Single and combined edits to a nanobody against a NifU N-terminal domain-containing protein

The target is the NIF system FeS cluster assembly NifU N-terminal domain-containing protein from Opitutae bacterium.

Target sequence, possibly one domain of the full protein: MAFNALEDPIHREILEEHARSPRCQKFLDSFTHSANWISEKTGNRCEVTANINNQIVRDIYFKSQGSALSIACGSIMCCEVKGMATREVKNLCFSLSEYVLKGTEFSLFGDLEVYRTIIRFSERHDCSLLCWRALEKSLNH

Starting nanobody, with residues numbered sequentially along the chain: DVQLQASGGGSVQAGGSLRLSCVASQNIGTFVSMGWYRQVPGSQRERVALIFDDDIDVAGSVEGRFTISRDNAKNSIYLQMNNLKPEDSAVYYCRAFFRGIYWGQGTQVTVSS

Computed backbone of the complex, before any changes:
Amino acid sequence: MAFNALEDPIHREILEEHARSPRCQKFLDSFTHSANWISEKTGNRCEVTANINNQIVRDIYFKSQGSALSIACGSIMCCEVKGMATREVKNLCFSLSEYVLKGTEFSLFGDLEVYRTIIRFSERHDCSLLCWRALEKSLNH
Amino acid sequence: DVQLQASGGGSVQAGGSLRLSCVASQNIGTFVSMGWYRQVPGSQRERVALIFDDDIDVAGSVEGRFTISRDNAKNSIYLQMNNLKPEDSAVYYCRAFFRGIYWGQGTQVTVSS
């Protein structure tokens, strides 16, 4: 399993379950916001589509062409941001990236708790943030 | 670590009013958002009202009846609830977004017919 090196068994199970049965992974034909992100390091891609109304994320979907970790993280992302205000989501995209890459303090919540384990594996950082990069881009244009 | 203390819940007859208060342990001017959510047993918490910068979002089910406000000097937000209905009965939670999500303890609102 792609997550066997992860030490926390609870976080590993969460990631494995999201990778096996990803929520919100599909191609959406009708949306208000969309973007893709291609990793410069790997060439892996995530596309995000979202329906935003009254500054609230009503629906969100992703499609990743990358690792099992990127699929799991995209699934967690969509679950956690649905129903949030766009301003909160923009802050979350930035703050999570800062937490993972620089160790900047952030109070993880929900299934985002898995990032407490991911942060310790620098080779996993890029794919764990792939879909978050796409989401952030979709909200800035 | 952000701590949120909610108060002002209680019992009231339909048509009545209540005012909820939430005090934060630190300067709320640095928060991305603050607001109120509510939950009935067996359901997910639902957003009631949010305030962020100069913007406000109020759920359609309470629009025109509930008003959220902020007093930065007291590190507080308020929810003025007017023309209360039995379907407004729930536990009301204060929420802040500041480097993550923080919840206050719930305060029960009960509206009787």

Every structure and every outcome described here is computed by a model; none has been measured in an experiment.

The first variant places methionine in place of Leu50, in CDR2 of the binder, and is predicted to impair binding, so the starting design remains the best design so far. Leu50 lies at the edge of the interface, in slight contact with the target's Ala85 and Glu88. Methionine keeps only the slight contact with Glu88, and the binder's Tyr102 no longer packs against the target's Ser107. Both side chains are nonpolar, so the difference probably lies in shape and flexibility rather than polarity.

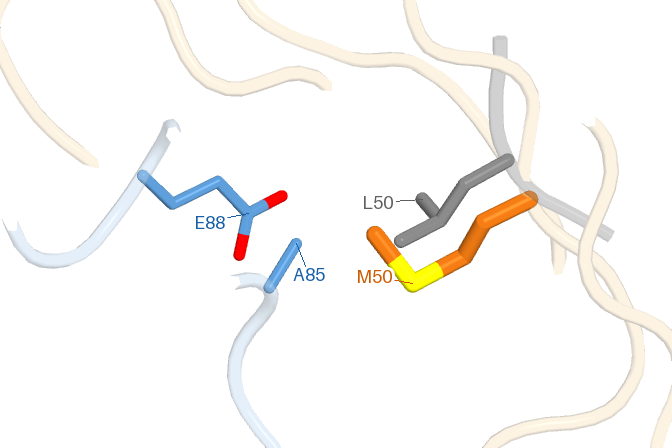
Methionine in place of Leu50 (orange; the old side chain is gray), with the target's Ala85 and Glu88 in blue. Each close-up shows one of several predicted models, with close polar atoms joined by dashes; the text follows the consensus of the predictions, so the two can differ.

The next variant carries methionine in place of Gly100, in CDR3. It is predicted to diminish binding greatly, and the best design so far is unchanged. Gly100 has no side chain and lies lightly against the target's Phe106, Ser107 and Phe109. With methionine there, the model no longer settles on a convincing placement of the binder. A likely reason is bulk, since any side chain needs space that glycine leaves free.

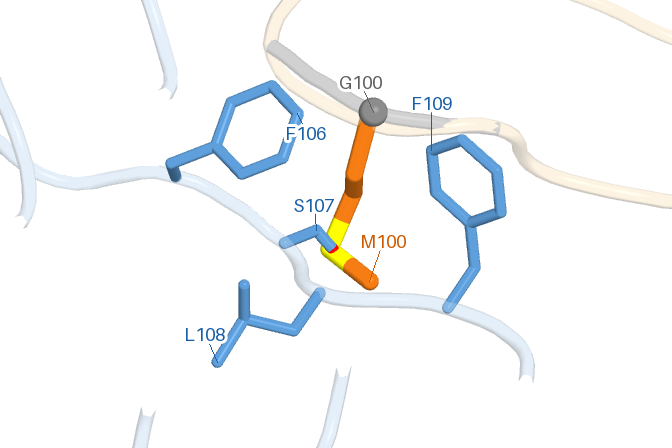
Methionine in place of Gly100, laid onto the earlier design's pose, with the target's Phe106, Ser107, Leu108 and Phe109.

Arginine in place of Gly100 tests the same CDR3 position with a long, charged side chain. Predicted affinity again decreases greatly, and the edit is not kept. The light contacts of Gly100 with Phe106, Ser107 and Phe109 give way to an uncertain placement. Arginine differs from methionine in charge but shares its size, which is consistent with bulk being the difficulty.

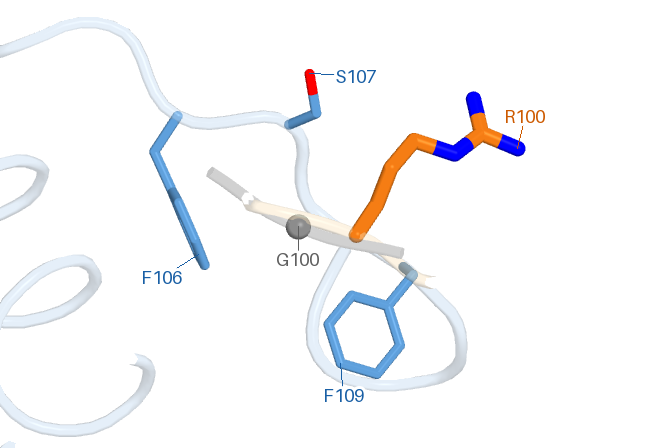
Arginine in place of Gly100, with the target's Phe106, Ser107 and Phe109.

Leucine in place of Gly100 is a further variant at this position, with a branched, nonpolar side chain. It too is expected to reduce affinity by a large margin, and the best design so far stands. The target's nearby phenylalanines might seem to welcome a nonpolar group, yet the model finds no dependable binding arrangement. Size again offers the simplest explanation, because leucine, like the other replacements, is much larger than glycine.

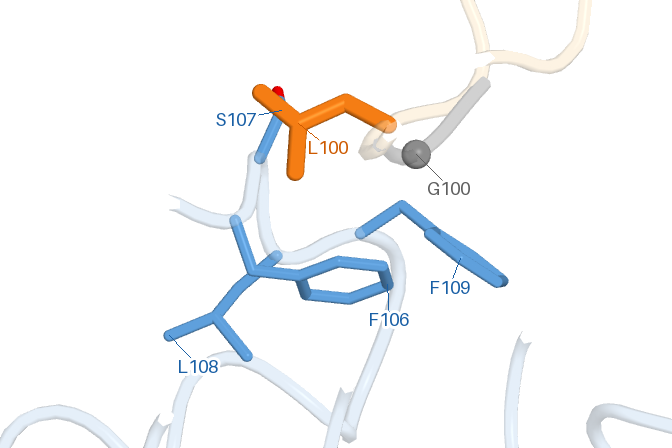
Leucine in place of Gly100, laid onto the earlier design's pose, with the target's Phe106, Ser107, Leu108 and Phe109.

Attention moves to CDR2, with isoleucine in place of Asp55. This edit is predicted to improve binding and is carried forward, giving a new best design so far. Asp55 makes only slight contact with the target's Gln55, whereas isoleucine packs against it. Elsewhere, the binder's Asp57 gains a salt bridge with the target's Arg58, and Phe97 now packs against the target's Phe109. The nonpolar side chain probably buries better here than a charged one that has no partner of opposite charge.

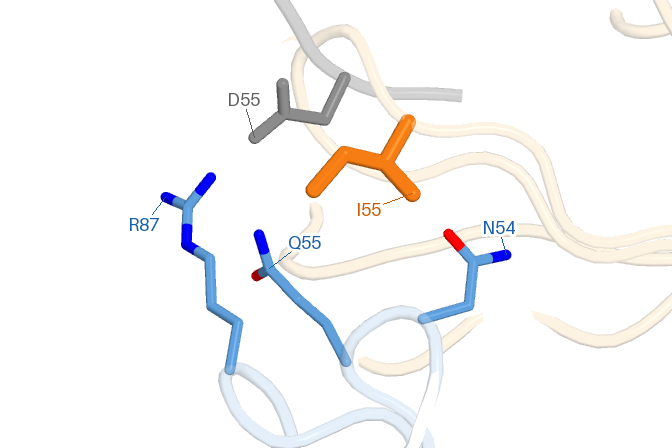
Isoleucine in place of Asp55, with the target's Asn54, Gln55 and Arg87.

On that background, a variant combines asparagine in place of Val32 in CDR1 with aspartate in place of Phe97 and tyrosine in place of Ile101, both in CDR3. The combination is predicted to diminish binding greatly and is set aside. Before the edits, Val32 packs against the target's Arg87, Glu88 and Asn91; Phe97 against Met84, Glu88, Asn91 and Phe109; and Ile101 against Phe109. Afterwards no reliable placement remains. Putting aspartate where a large aromatic ring sits, and close to the target's acidic Glu88, is a plausible contributor, but the edits come together and their effects cannot be separated.

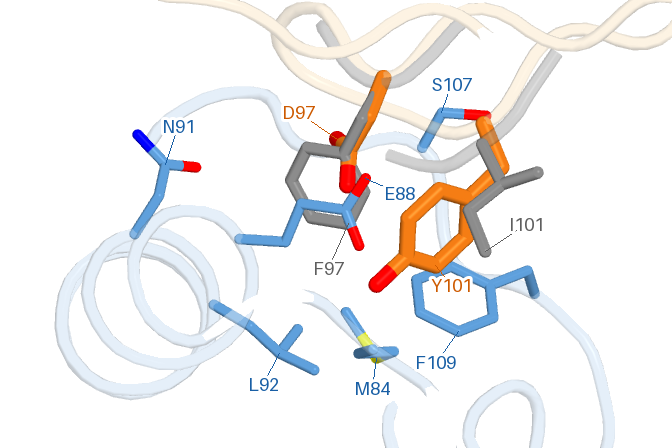
Aspartate in place of Phe97 and tyrosine in place of Ile101, laid onto the earlier design's pose, with the target's Met84, Glu88, Asn91, Leu92, Ser107 and Phe109.

Another combined variant has leucine in place of Ile55 and tyrosine in place of Asp57, both in CDR2, and methionine in place of Ile101 in CDR3. It is expected to reduce affinity, and the best design so far is retained. Leu55 still packs against the target's Gln55, and Met101 still packs against Phe109. Tyr57 keeps its packing against the target's Ile56 but loses Asp57's hydrogen bond to Asn54 and its salt bridge with Arg58. Nearby, Phe52 shifts from Gln55 and Ala85 to Arg87 and Glu88, Asp53 loses its salt bridge with Arg87, and Arg47 now packs against Ile56. The loss of negative charge facing Arg58 may weigh most, though the variant does not isolate it.

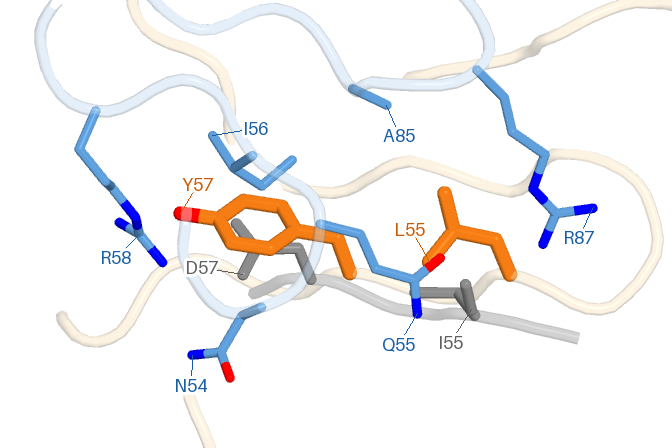
Tyrosine in place of Asp57 and leucine in place of Ile55, with the target's Asn54, Gln55, Ile56, Arg58, Ala85 and Arg87.

Glutamate in place of Asp57 alone leaves predicted affinity about the same, so it is not adopted at this stage. The longer side chain keeps the hydrogen bond to the target's Asn54, the packing against Ile56 and the salt bridge with Arg58. Both residues are acidic, which probably explains why the exchange is so well tolerated.

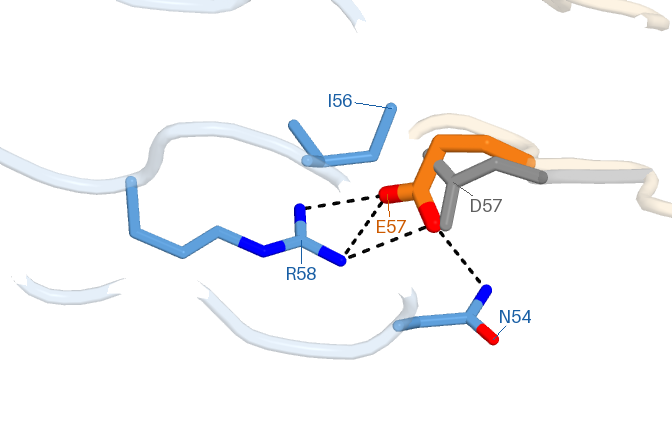
Glutamate in place of Asp57, with the target's Asn54, Ile56 and Arg58.

Histidine in place of Leu50 returns to the CDR2 position first tried with methionine. It is predicted to impair binding severely, and the best design so far does not change. Leu50 now has slight contacts with the target's Ile56, Ala85 and Glu88; with histidine, the model gives no trustworthy placement. Even nonpolar methionine is unfavorable here, so the position seems particular about shape, and histidine's polarity may add to the cost beside Ile56 and Ala85.

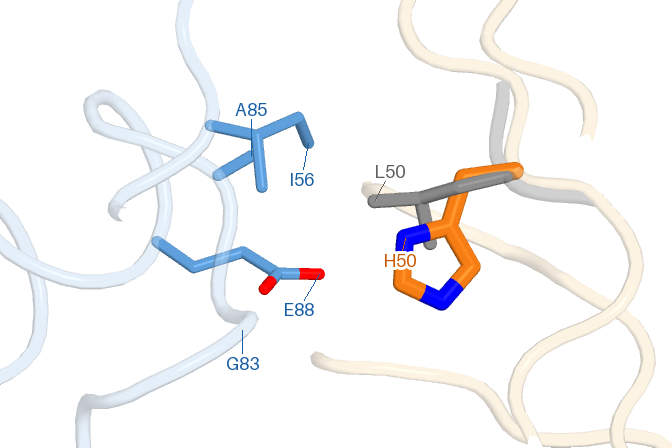
Histidine in place of Leu50, laid onto the earlier design's pose, with the target's Ile56, Gly83, Ala85 and Glu88.

Threonine in place of Phe52, also in CDR2, is predicted to boost binding and becomes part of the best design so far. The result is not obvious from the residue itself: Phe52 packs against the target's Gln55, Ile56 and Ala85, while threonine has only slight contact with Ala85 and Arg87. The gains lie next door, where Asp54 forms a salt bridge with Arg87 and Ile55 packs against the target's Ile56. Phe97, in turn, loses its packing against Asn91 and Phe109. The smaller side chain may give its neighbors room to make better contacts.

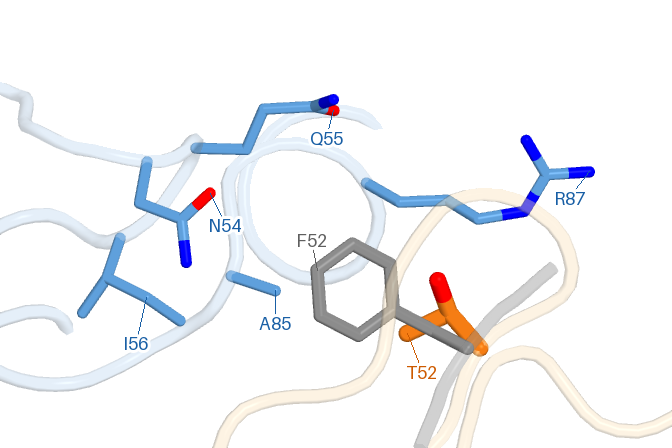
Threonine in place of Phe52, with the target's Asn54, Gln55, Ile56, Ala85 and Arg87.

In CDR3, histidine in place of Arg95 is expected to reduce affinity greatly, and the edit is rejected. Arg95 forms a salt bridge with the target's Glu88, but histidine makes only slight contact with it. Phe97 regains packing against Asn91, which evidently does not compensate in the prediction. Histidine is shorter than arginine and often uncharged, so it is probably a poorer partner for an acidic residue.

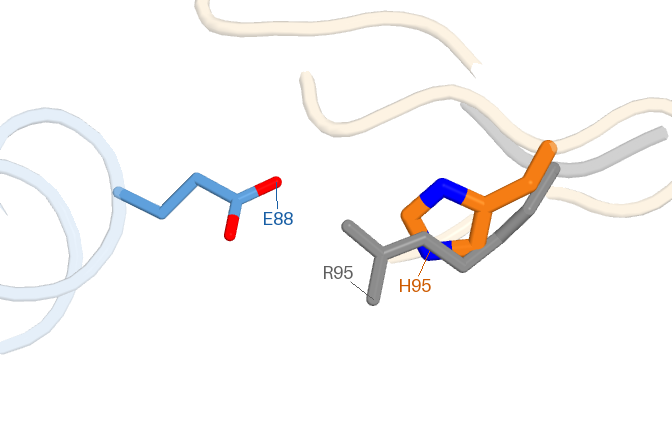
Histidine in place of Arg95, with the target's Glu88.

A three-part variant then brings leucine in place of Phe31 in CDR1, glutamate in place of Asp57 in CDR2, and lysine in place of Arg99 in CDR3. Predicted affinity increases, and all three edits are carried forward in the best design so far. Residue 31 has no steady contact with the target before or after. Glu57 keeps the packing against Ile56 and the salt bridge with Arg58, but not the hydrogen bond to Asn54. Lys99 retains the backbone-to-backbone hydrogen bond with Ser107, adds one from its backbone to Asn91, and packs against Ser95 and Phe106. Phe97 regains packing against Asn91 and Phe109, Ile101 gains a backbone hydrogen bond to Ser107, and the binder's Arg47 no longer sits close to the like-charged Arg58. The new contacts around Lys99 make it a likely contributor, but the gain belongs to the combination.

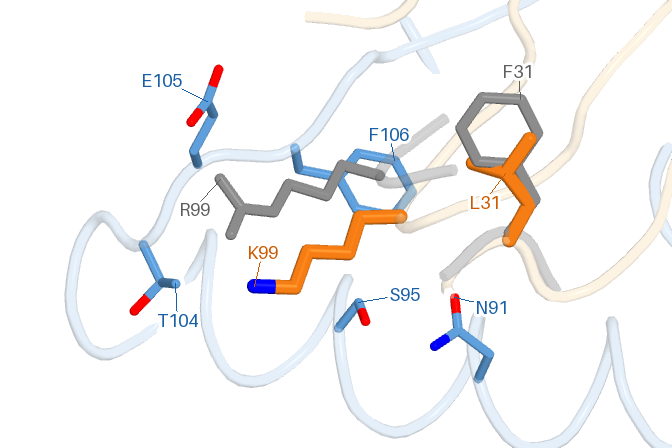
Lysine in place of Arg99 and leucine in place of Phe31, with the target's Asn91, Ser95, Thr104, Glu105 and Phe106.

The following variant joins glutamate in place of Ser33 in CDR1 with methionine in place of Leu50 and valine in place of Glu57, both in CDR2. It is predicted to diminish binding greatly, leaving the best design so far as it was. Ser33 normally packs against the target's Glu88 and hydrogen-bonds to it, Leu50 has its slight contacts, and Glu57 holds the salt bridge with Arg58. With the edits, the placement becomes unreliable. Glutamate at position 33 would probably meet Glu88 with like charge, but the share of each edit is unresolved.

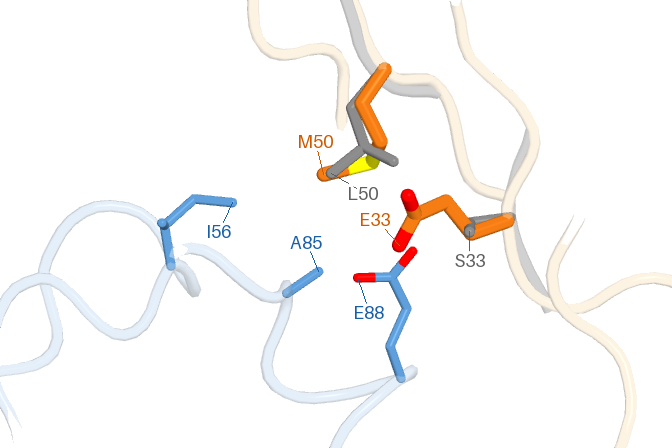
Glutamate in place of Ser33 and methionine in place of Leu50, laid onto the earlier design's pose, with the target's Ile56, Ala85 and Glu88.

Tyrosine in place of Phe97, in CDR3, leaves predicted affinity essentially level, and phenylalanine is kept. Both residues pack against the target's Met84, Glu88, Asn91, Leu92 and Phe109. The shared aromatic ring likely accounts for the similarity, with the added hydroxyl bringing no new contact.

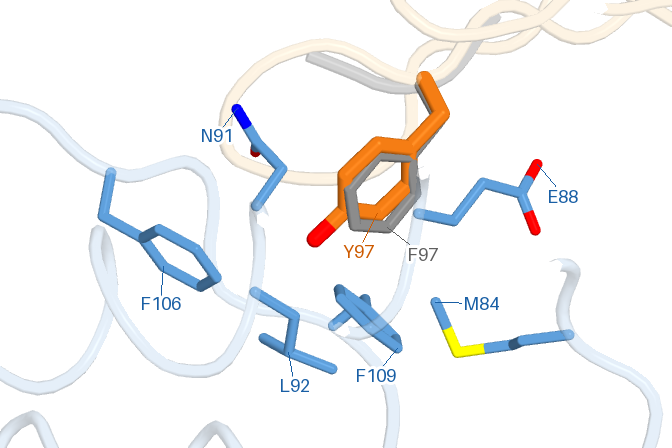
Tyrosine in place of Phe97, with the target's Met84, Glu88, Asn91, Leu92, Phe106 and Phe109.

Leucine in place of Lys99 tests the recently introduced CDR3 lysine directly. It is predicted to impair binding, so lysine stays. Leu99 preserves the backbone-to-backbone hydrogen bond with Ser107 but loses the backbone hydrogen bond to Asn91 and the packing against Ser95 and Phe106. Ile101 also loses its backbone hydrogen bond to Ser107. Leucine's shorter side chain may be unable to replace lysine's contacts.

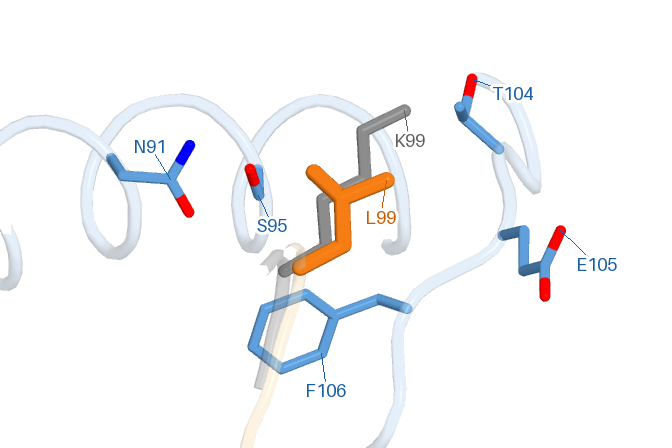
Leucine in place of Lys99, with the target's Asn91, Ser95, Thr104, Glu105 and Phe106.

Tyrosine in place of Gly100 is expected to reduce affinity greatly, and glycine is retained. Unlike the earlier replacements here, tyrosine shows definite contacts: a hydrogen bond to the target's Glu105 and packing against Glu105, Phe106 and Ser107. Yet Phe97 loses its packing against Met84, and Lys99 loses its backbone hydrogen bond to Asn91 and its packing against Ser95. The bulky ring probably gains its own contacts at its neighbors' expense.

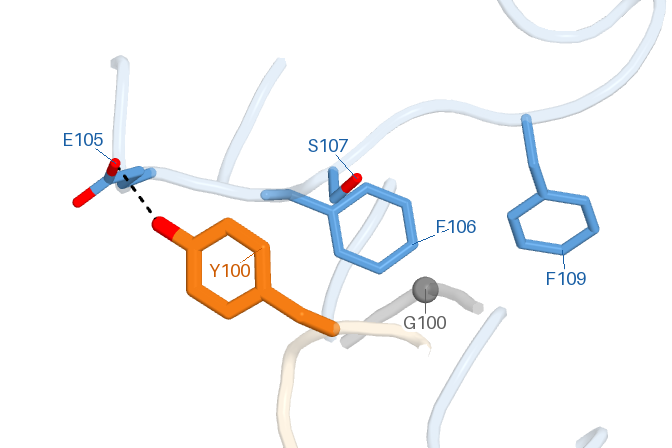
Tyrosine in place of Gly100, with the target's Glu105, Phe106, Ser107 and Phe109.

The overall best design therefore carries Leu31, Thr52, Ile55, Glu57 and Lys99, and its predicted affinity is far higher than that of the starting nanobody.

Final nanobody sequence: DVQLQASGGGSVQAGGSLRLSCVASQNIGTLVSMGWYRQVPGSQRERVALITDDIIEVAGSVEGRFTISRDNAKNSIYLQMNNLKPEDSAVYYCRAFFKGIYWGQGTQVTVSS

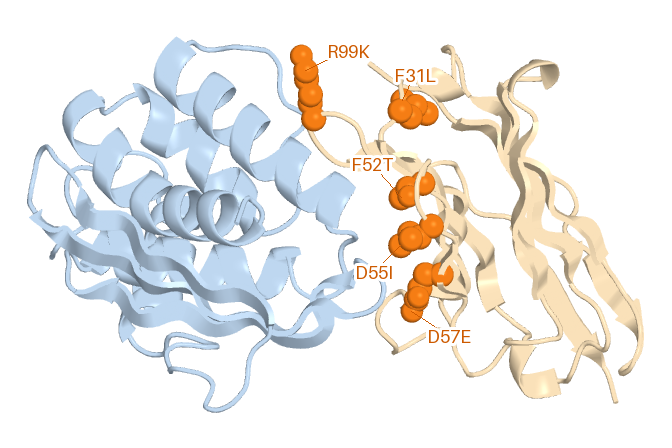
The whole final complex, with the target in pale blue, the binder in pale orange, and the side chains that differ from the start as orange spheres.

Taken together, the predictions favor a binder that matches the target's charges and covers its nonpolar patches. Arginine at position 95 suits Glu88, and histidine is a poor substitute. An acidic residue at position 57 suits Arg58, with aspartate and glutamate nearly interchangeable when swapped alone. Position 97 favors an aromatic ring, either phenylalanine or tyrosine, against Met84, Leu92 and Phe109. Isoleucine at position 55 is preferred to aspartate beside Gln55, and threonine at position 52 to phenylalanine, apparently through its effect on neighboring contacts. Lysine at position 99 is favored over leucine; its advantage over arginine is less certain, because that exchange came with others.

The predictions also favor keeping Gly100, where every larger side chain tried is strongly unfavorable, and Leu50, where neither methionine nor histidine serves as well. Val32, Ser33 and Ile101 contact the target in the final model, but their edits were tried only in combinations, so their individual importance remains open. The main things to avoid are bulk at position 100, loss of the charge pairing with Glu88 or Arg58, and, more tentatively, new acidic groups facing Glu88. A new contact is not enough by itself if it costs the contacts around it.